# An antibody Fv against a HicB family antitoxin

This site on a bacterial HicB family antitoxin, part of a type II toxin-antitoxin system, asks a binder to handle different kinds of chemistry at once. Its helical surface mixes acidic side chains with leucine and isoleucine. Next to it, strands display a tryptophan and an isoleucine among polar groups, and a proline-glycine loop offers little but a small ring and bare backbone. An antibody has to cover the greasy patches without stranding the polar atoms around them.

The target sequence is: MKAEFTAIIETAPEGGYWAICPEIPGANGQGETIEETKNNLRQAIELILEDRREDILRGLPEDVIQDTVMVG

The starting heavy and light variable domains are: VH: EVQLVQSGAEVKKPGESLKISCKGSGYKFTHFWIGWVRQMPGKGLEWMGIIFLYNGYKRYSPSFQGQVTISADKSITTAYLQWSSLKASDTAMYYCARFNFQSDFAGRLLWGQGTLVTVSS VL: DIVMTQTPLSSPVTLGQPASISCRSSQSLSNKNKRRNLSWLQQRPGQPPRLLIYEVSKRASGVPDRFSGSGAGTDFTLKISRVEAEDVGVYYCMQSVFILPTFGGGTKVEIK

The two are predicted to dock like this:
């Protein structure tokens, strides 16, 4: 099960393409092709989400229950 | 021409506030991150924090969290580094740098000229 | 939390001879997000840093081909094939694979 994220893609002034993900602040990607740009954006999304998860998990009390929930 | 131009050197006393600036030009400002880097006299480089200029998302290095404020005004293509109360240990050269995470995307890492901040009684 | 460790701290070199600088990361840079986003910077005396190498081994614009980068995982190397007087300065590795970039401690290259 994978989430879909929105990519807003523009041509970059210096050539190639630039993209952001509106759902994930801080995520962006650039590349010479749209496919490269989307792949770089995906990697940035993963980086931001992983960083947020690590930060949240670092602050948990020892006596909480950690579990997972599937969405979609 | 693509460049980052920082505000001028500052001589301050402990306890004073300060806001220094980094103005980008010649490129699409909101397409990049800006980070602030401290270099204490005779020491190496340290990232203080980073801000994504499109929407203001930011992240501080743990040792600088709560010590400074990073902000930006995209209408004048300017990023800021701000102290509410300077200490003598804040004496350093401060650089801004423009980057993206994708291996500094095609070599797009760019540095400002630096702002020397001297804090002494 | 990524620590970048550089060796040596100082590298005095005879003009025309090679120099080699090592950088080791506390975590694999290739496993985390597969971008291998390790860079090398040069800081000449009294100047801001300058990008030399990005993506482990790619030279930035205007960087002479005597500079080369290599490595993978946790171990990376910058080589200068023939040191020239203009190469004097401090060299830093930098990771930007994780959300917060981190620098190595720096290596001073000087002419002996």
């Amino acid at each position: 099960m994978k989430a879909e994220f929105t990519a807003i893609i523009e041509t970059a002034p210096e050539g190639g393409y630039w993209a952001i993900c509106p759902e994930i602040p801080g995520a962006n990607g650039q590349g010479e092709t749209i496919e490269e740009t989307k792949n770089n954006l995906r990697q940035a999304i993963e980086l931001i989400l992983e960083d947020r998860r690590e930060d949240i998990l670092r602050g948990l009390p020892e006596d909480v229950i950690q579990d997972t929930v599937m969405v979609g | 021409e693509v460049q980052l131009v920082q505000s001028g050197a500052e001589v301050k006393k402990p306890g004073e506030s300060l806001k220094i600036s980094c103005k980008g030009s010649g490129y699409k400002f909101t397409h990049f991150w800006i980070g602030w880097v401290r270099q204490m006299p005779g020491k190496g480089l340290e990232w203080m924090g980073i801000i994504f200029l499109y929407n203001g998302y930011k992240r501080y290095s743990p040792s600088f969290q709560g010590q400074v404020t990073i902000s930006a005004d995209k209408s004048i293509t300017t990023a800021y580094l701000q102290w509410s109360s300077l200490k003598a240990s804040d004496t350093a050269m401060y650089y801004c740098a423009r980057f993206n995470f994708q291996s500094d995307f095609a070599g797009r890492l760019l540095w400002g000229q630096g702002t020397l901040v001297t804090v002494s009684s | 939390d990524i620590v970048m460790t550089q060796t040596p701290l100082s590298s005095p070199v005879t003009l025309g001879q090679p120099a080699s600088i090592s950088c080791r990361s506390s975590q694999s840079l290739s496993n985390k997000n597969k971008r291998r986003n390790l860079s090398w910077l040069q800081q000449r005396p009294g100047q801001p840093p300058r990008l030399l190498i990005y993506e482990v081994s790619k030279r930035a614009s205007g960087v002479p081909d005597r500079f080369s980068g290599s490595g993978a995982g946790t171990d990376f190397t910058l080589k200068i094939s023939r040191v020239e007087a203009e190469d004097v300065g401090v060299y830093y590795c930098m990771q930007s694979v994780f959300i917060l970039p981190t620098f190595g401690g720096g290596t001073k290259v000087e002419i002996k």

Residues are numbered sequentially along each chain, not by an antibody scheme. Every structure here is predicted and every outcome comes from scoring its interface, so nothing is measured. Each design is compared with the parent sequence, meaning the best one so far.

In the starting model, heavy CDR-H1 and CDR-H2 cover target W18, I20 and the P25-G26 loop, while CDR-H3 reaches target N28, Q30 and L47. The light chain lies along the helical surface, from target Q43 to D51.

## CDR-L3 and the acidic helix

The first design, light F98K, scores above the starting sequence. The phenylalanine only grazes target L47, whereas the lysine forms salt bridges with target E50 and E54. The likely explanation is that an underused ring gives way to a long, flexible cation that can reach the acidic face of the helix. The gain comes even though heavy H31 loses its hydrogen bond to target E10 and heavy N55 loosens against target P25. Light K98 is carried forward in the new parent sequence.

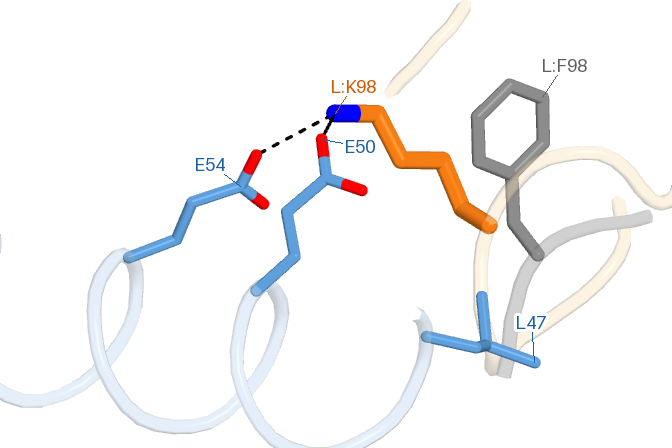
Light F98K is shown with the old side chain in gray, the new one in orange, and target L47, E50 and E54 in blue. In every panel, a dashed line is a polar contact in that particular model; some don't hold up in repeat predictions, and the text doesn't count them.

## The heavy chain along the strands and neighboring loops

With heavy F32Y, the design scores about level with the parent sequence. Heavy F32, in CDR-H1, makes only glancing contact with target E14 and Q30, and the added hydroxyl gives it a hydrogen bond to E14. Meanwhile heavy H31 stops packing against target A12. The changes may offset each other, or the new bond may be worth little more than the bonds to water it replaces. Phenylalanine stays.

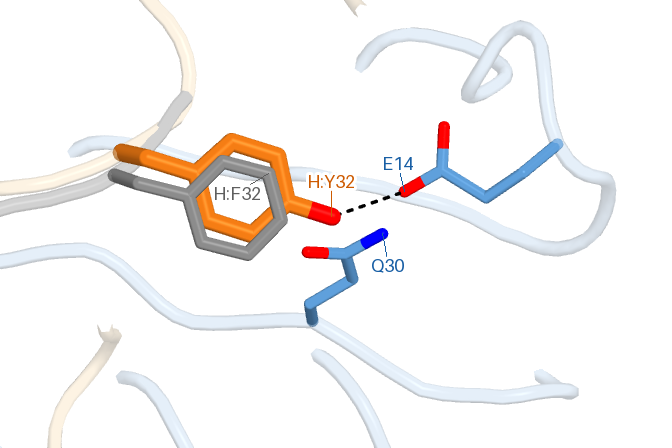
Heavy F32Y is drawn beside target E14 and Q30.

Heavy T30L scores below the parent sequence. The threonine just brushes target W18, and the leucine finds no lasting contact at all. The larger changes are in its neighbors: heavy K28 comes off target P13, and heavy H31 loses both its packing against target A12 and its backbone hydrogen bond to target W18. This suggests that position 30 matters for how CDR-H1 sits, although it hardly meets the target itself. The mutation is dropped.

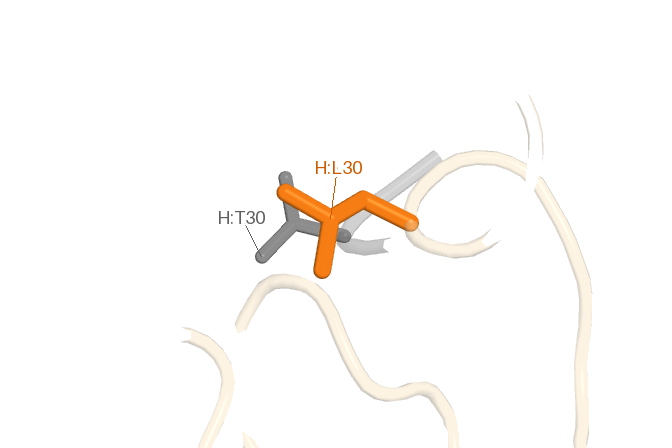
Heavy T30L is shown with no target residue near enough to draw.

In CDR-H2, heavy F52W gives a design that scores below the parent sequence. The phenylalanine rests against target I20, G26 and N28. Tryptophan keeps those contacts and adds target W18, and light R36 settles against target L47, but the backbone hydrogen bond from heavy H31 to target W18 disappears. Plausibly the larger ring crowds the spot where CDR-H1 meets the strand, at a cost the extra packing does not repay. Heavy F52 is retained.

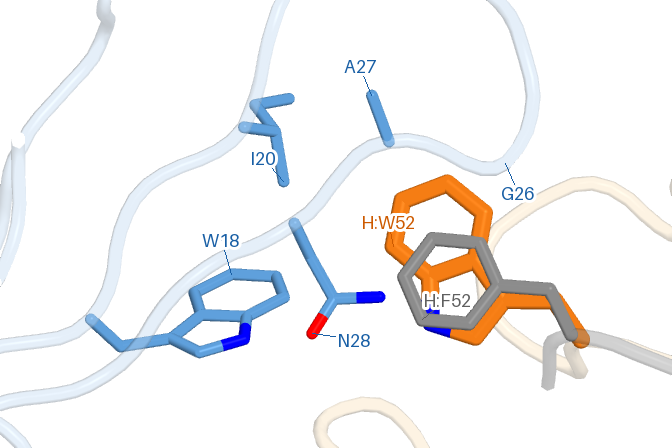
Heavy F52W appears with target W18, I20, G26, A27 and N28.

Back in CDR-H1, heavy T30W scores below the parent sequence. For all its size, the indole touches target W18 as lightly as threonine does. Heavy Y27 gains packing against target P13, while heavy H31 loses its packing with target A12 and heavy R59 with target D51. Leucine and tryptophan thus both disturb other contacts without building a firm one of their own. The small, polar threonine seems to suit the loop better, and it remains.

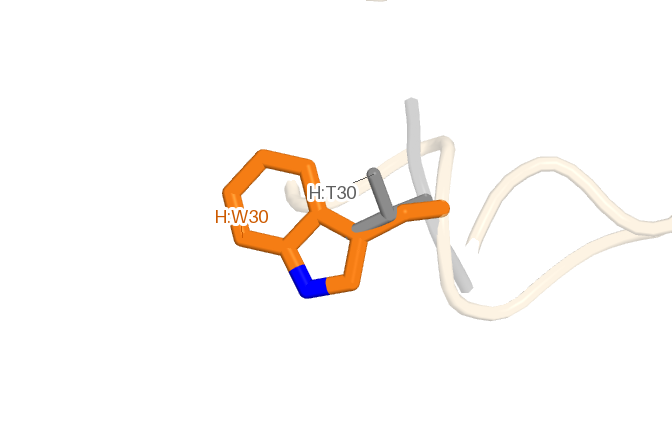
Heavy T30W is shown without target residues, none being close enough to draw.

The design carrying heavy N55D scores above the parent sequence. The asparagine, in CDR-H2, sits only loosely by target P25 and G26. Aspartate packs against the proline and makes a hydrogen bond to the glycine backbone, and across the interface light R36 gains contact with target L47.

The two side chains have nearly the same shape, but a carboxylate is a stronger hydrogen bond acceptor than an amide, and glycine leaves its backbone NH easy to approach. That pairing probably anchors CDR-H2 to the target loop without requiring more room. Heavy D55 joins light K98 in the parent sequence.

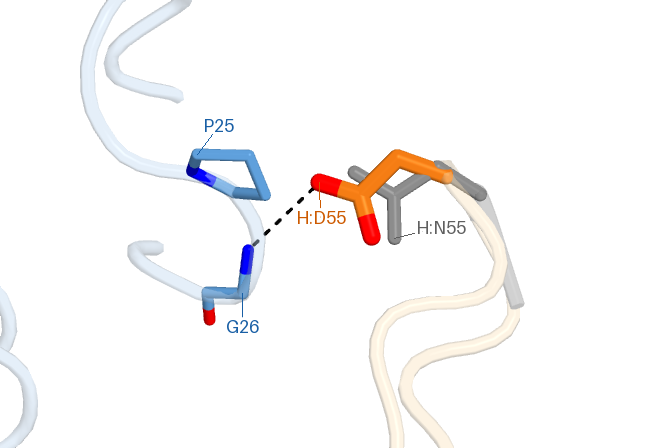
Heavy N55D is drawn next to target P25 and G26.

## Polar contacts across the heavy and light loops

Shortening a CDR-H3 side chain with heavy Q102N leaves the score essentially unchanged. Glutamine lies against target G29 and N40. Asparagine keeps the G29 contact, gives up N40 and forms a hydrogen bond to target N28. It looks like an even trade, with the shorter amide finding a different partner, and the parent sequence keeps glutamine.

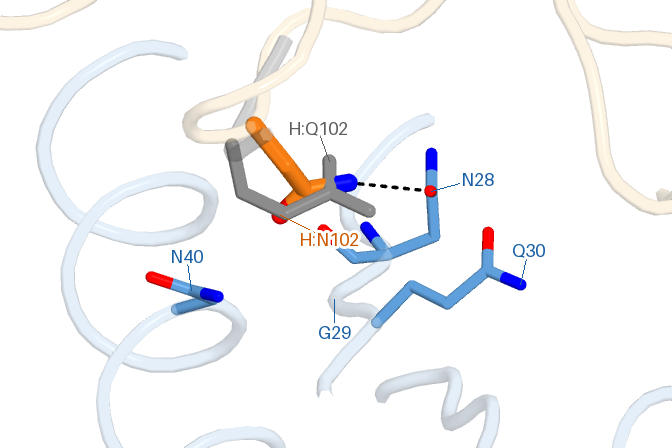
Heavy Q102N is shown among target N28, G29, Q30 and N40.

Light N33T, in CDR-L1, scores on a par with the parent sequence. The asparagine forms a hydrogen bond to target Q43, which threonine scarcely reaches. That bond apparently contributes little, as is common between amides that water can satisfy equally well. The mutation is not kept.

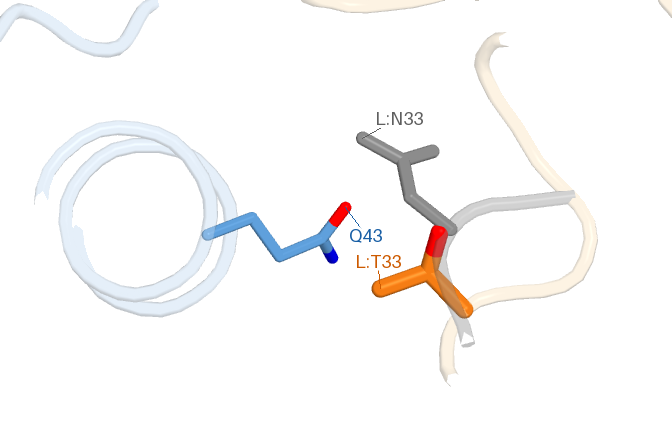
Light N33T is drawn with target Q43.

For heavy H31Y, the score is about the same as that of the parent sequence. Histidine packs against target W18. Tyrosine does so too, and also lies against target E10 and forms a hydrogen bond with it. A ring bearing a polar group seems to fit this boundary between an indole and a carboxylate, but the added contacts bring no clear gain, so histidine stays.

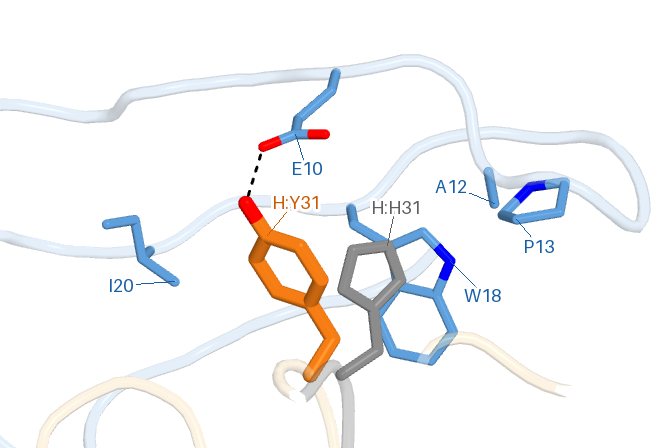
Heavy H31Y appears with target E10, A12, P13, W18 and I20.

Light V97D scores neither above nor below the parent sequence to any clear degree. Valine and aspartate alike are at the very edge of contact with target L47, and light R36 loses its packing against that leucine. This CDR-L3 side chain probably lies too far from the target for its charge to matter much, despite being next to light K98. Valine is retained.

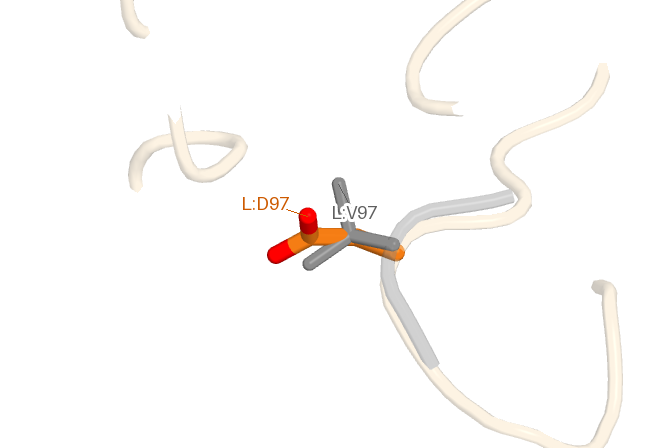
Light V97D is shown with no target residue in drawing range.

Swapping one cation for another, heavy R108K scores level with the parent sequence. The CDR-H3 arginine makes a hydrogen bond to target Q30, while lysine holds no steady contact with the target. The bond therefore appears dispensable, although removing it offers no advantage and arginine stays.

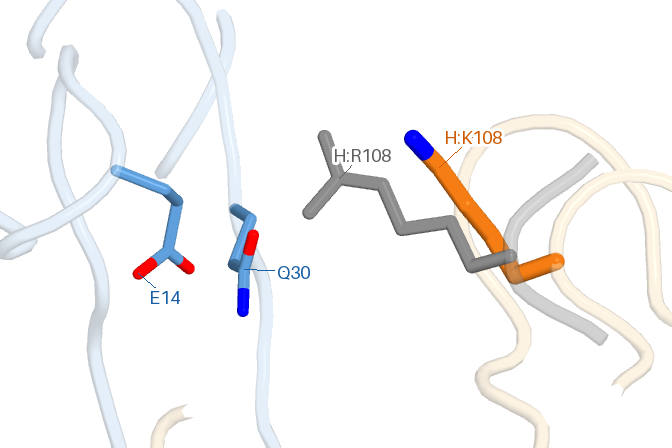
Heavy R108K is drawn near target E14 and Q30.

Light R35L makes no real difference to the score. In the parent sequence this CDR-L1 arginine forms a salt bridge with target E36. Leucine instead rests against target N40 and Q43, and the hydrogen bond from light N33 to target Q43 is lost. The new packing may compensate for the polar contacts, or those contacts may be worth little to begin with. The mutation is not carried forward.

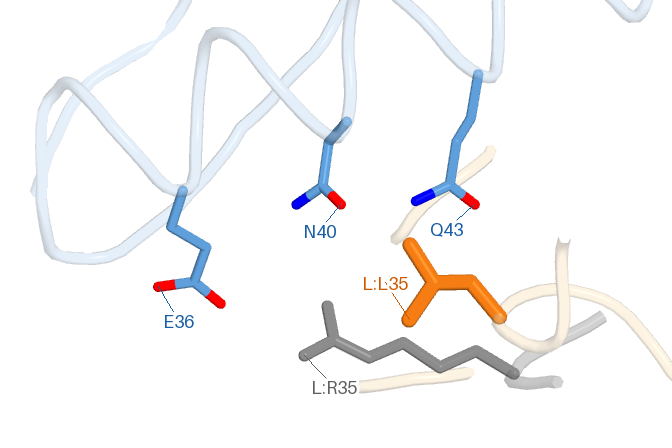
Light R35L is shown alongside target E36, N40 and Q43.

## The heavy-chain rings around target G26 and W18

Heavy F52N scores about even with the parent sequence. Removing the ring gives up packing against target I20 and N28, but asparagine stays against target G26 and forms a hydrogen bond to its backbone. Taken with the tryptophan design, this suggests that position 52 can exchange some packing for a backbone bond more readily than it can accept extra bulk. The parent sequence keeps phenylalanine.

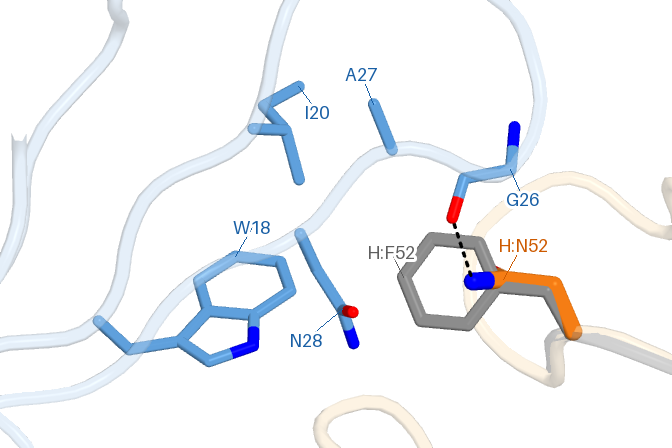
Heavy F52N appears with target W18, I20, G26, A27 and N28.

With heavy W33F, the score stays close to that of the parent sequence. Either ring covers target G26, so the full indole does not seem necessary for that contact. Heavy F52 loses its packing with target I20, and light R36 with target L47, at no evident net cost. Tryptophan remains.

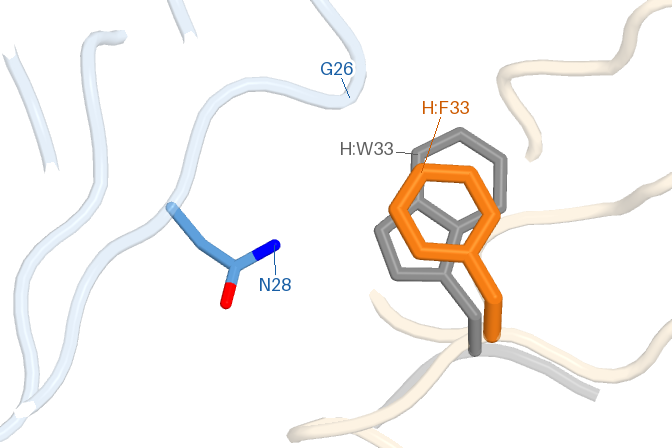
Heavy W33F is drawn with target G26 and N28.

Heavy H31F scores below the parent sequence. Phenylalanine packs against target W18 as histidine does, but the surroundings rearrange. Heavy Y27 gains contact with target P13 and heavy K28 forms a salt bridge with target E10, while heavy Y54 comes off target W18 and light R36 off target L47. Since tyrosine is tolerated here, ring size is an unlikely cause. More plausibly, a polar group on the ring helps seat it in a way that lets heavy Y54 share the target tryptophan. Histidine is kept.

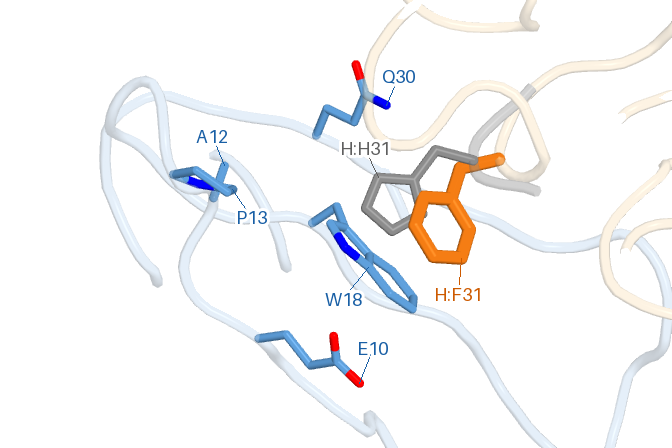
Heavy H31F is shown with target E10, A12, P13, W18 and Q30.

## The interface as a whole

The best design combines light F98K with heavy N55D. It scores far above the starting sequence, and its interface is predicted with moderate confidence.

Its sequence is: VH: EVQLVQSGAEVKKPGESLKISCKGSGYKFTHFWIGWVRQMPGKGLEWMGIIFLYDGYKRYSPSFQGQVTISADKSITTAYLQWSSLKASDTAMYYCARFNFQSDFAGRLLWGQGTLVTVSS VL: DIVMTQTPLSSPVTLGQPASISCRSSQSLSNKNKRRNLSWLQQRPGQPPRLLIYEVSKRASGVPDRFSGSGAGTDFTLKISRVEAEDVGVYYCMQSVKILPTFGGGTKVEIK

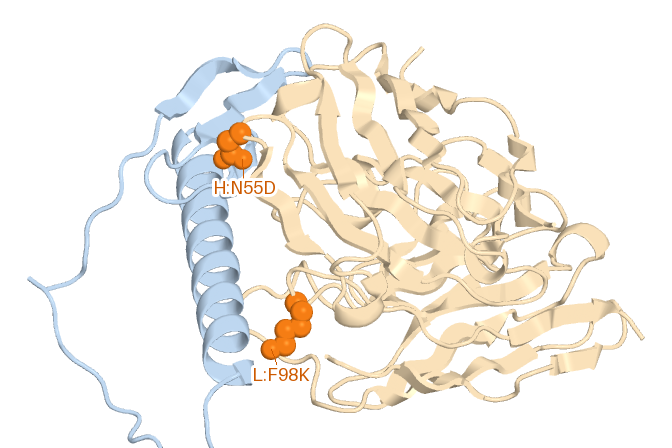
The whole final complex is shown with the target in pale blue, the binder in pale orange, and the side chains of light F98K and heavy N55D as orange spheres.

The predictions favor a binder that places charged side chains where each has a partner within reach. At light 98 that means a long cation facing the acidic helix, where lysine retains its salt bridge to target E54 in the final model. At heavy 55 it means a short carboxylate against target P25 and the backbone of G26.

The rest of the modelled interface rests largely on aromatic and hydrophobic packing. Heavy H31, F52 and Y54 cover the target W18 and I20 patch, and heavy W33 and Y57 cover the proline-glycine loop. Heavy F101 and light R36 and I99 meet target L47, while heavy R59 pairs with target D51. Of these, only heavy 31, 33 and 52 are tested by mutation. Position 31 does best with a ring that bears a polar group, 33 accepts tryptophan or phenylalanine, and 52 accepts phenylalanine or asparagine. Heavy 32, 102 and 108 and light 33, 35 and 97 each tolerate the one substitution tried, without benefit.

The predictions disfavor bulky hydrophobic residues in place of heavy T30, phenylalanine at heavy 31 and tryptophan at heavy 52. Each of these comes with lost contacts at neighboring residues, so the favored binder leaves the heavy loops undisturbed around target W18 and makes its gains through well-placed polar contacts at the acidic helix and the proline-glycine loop.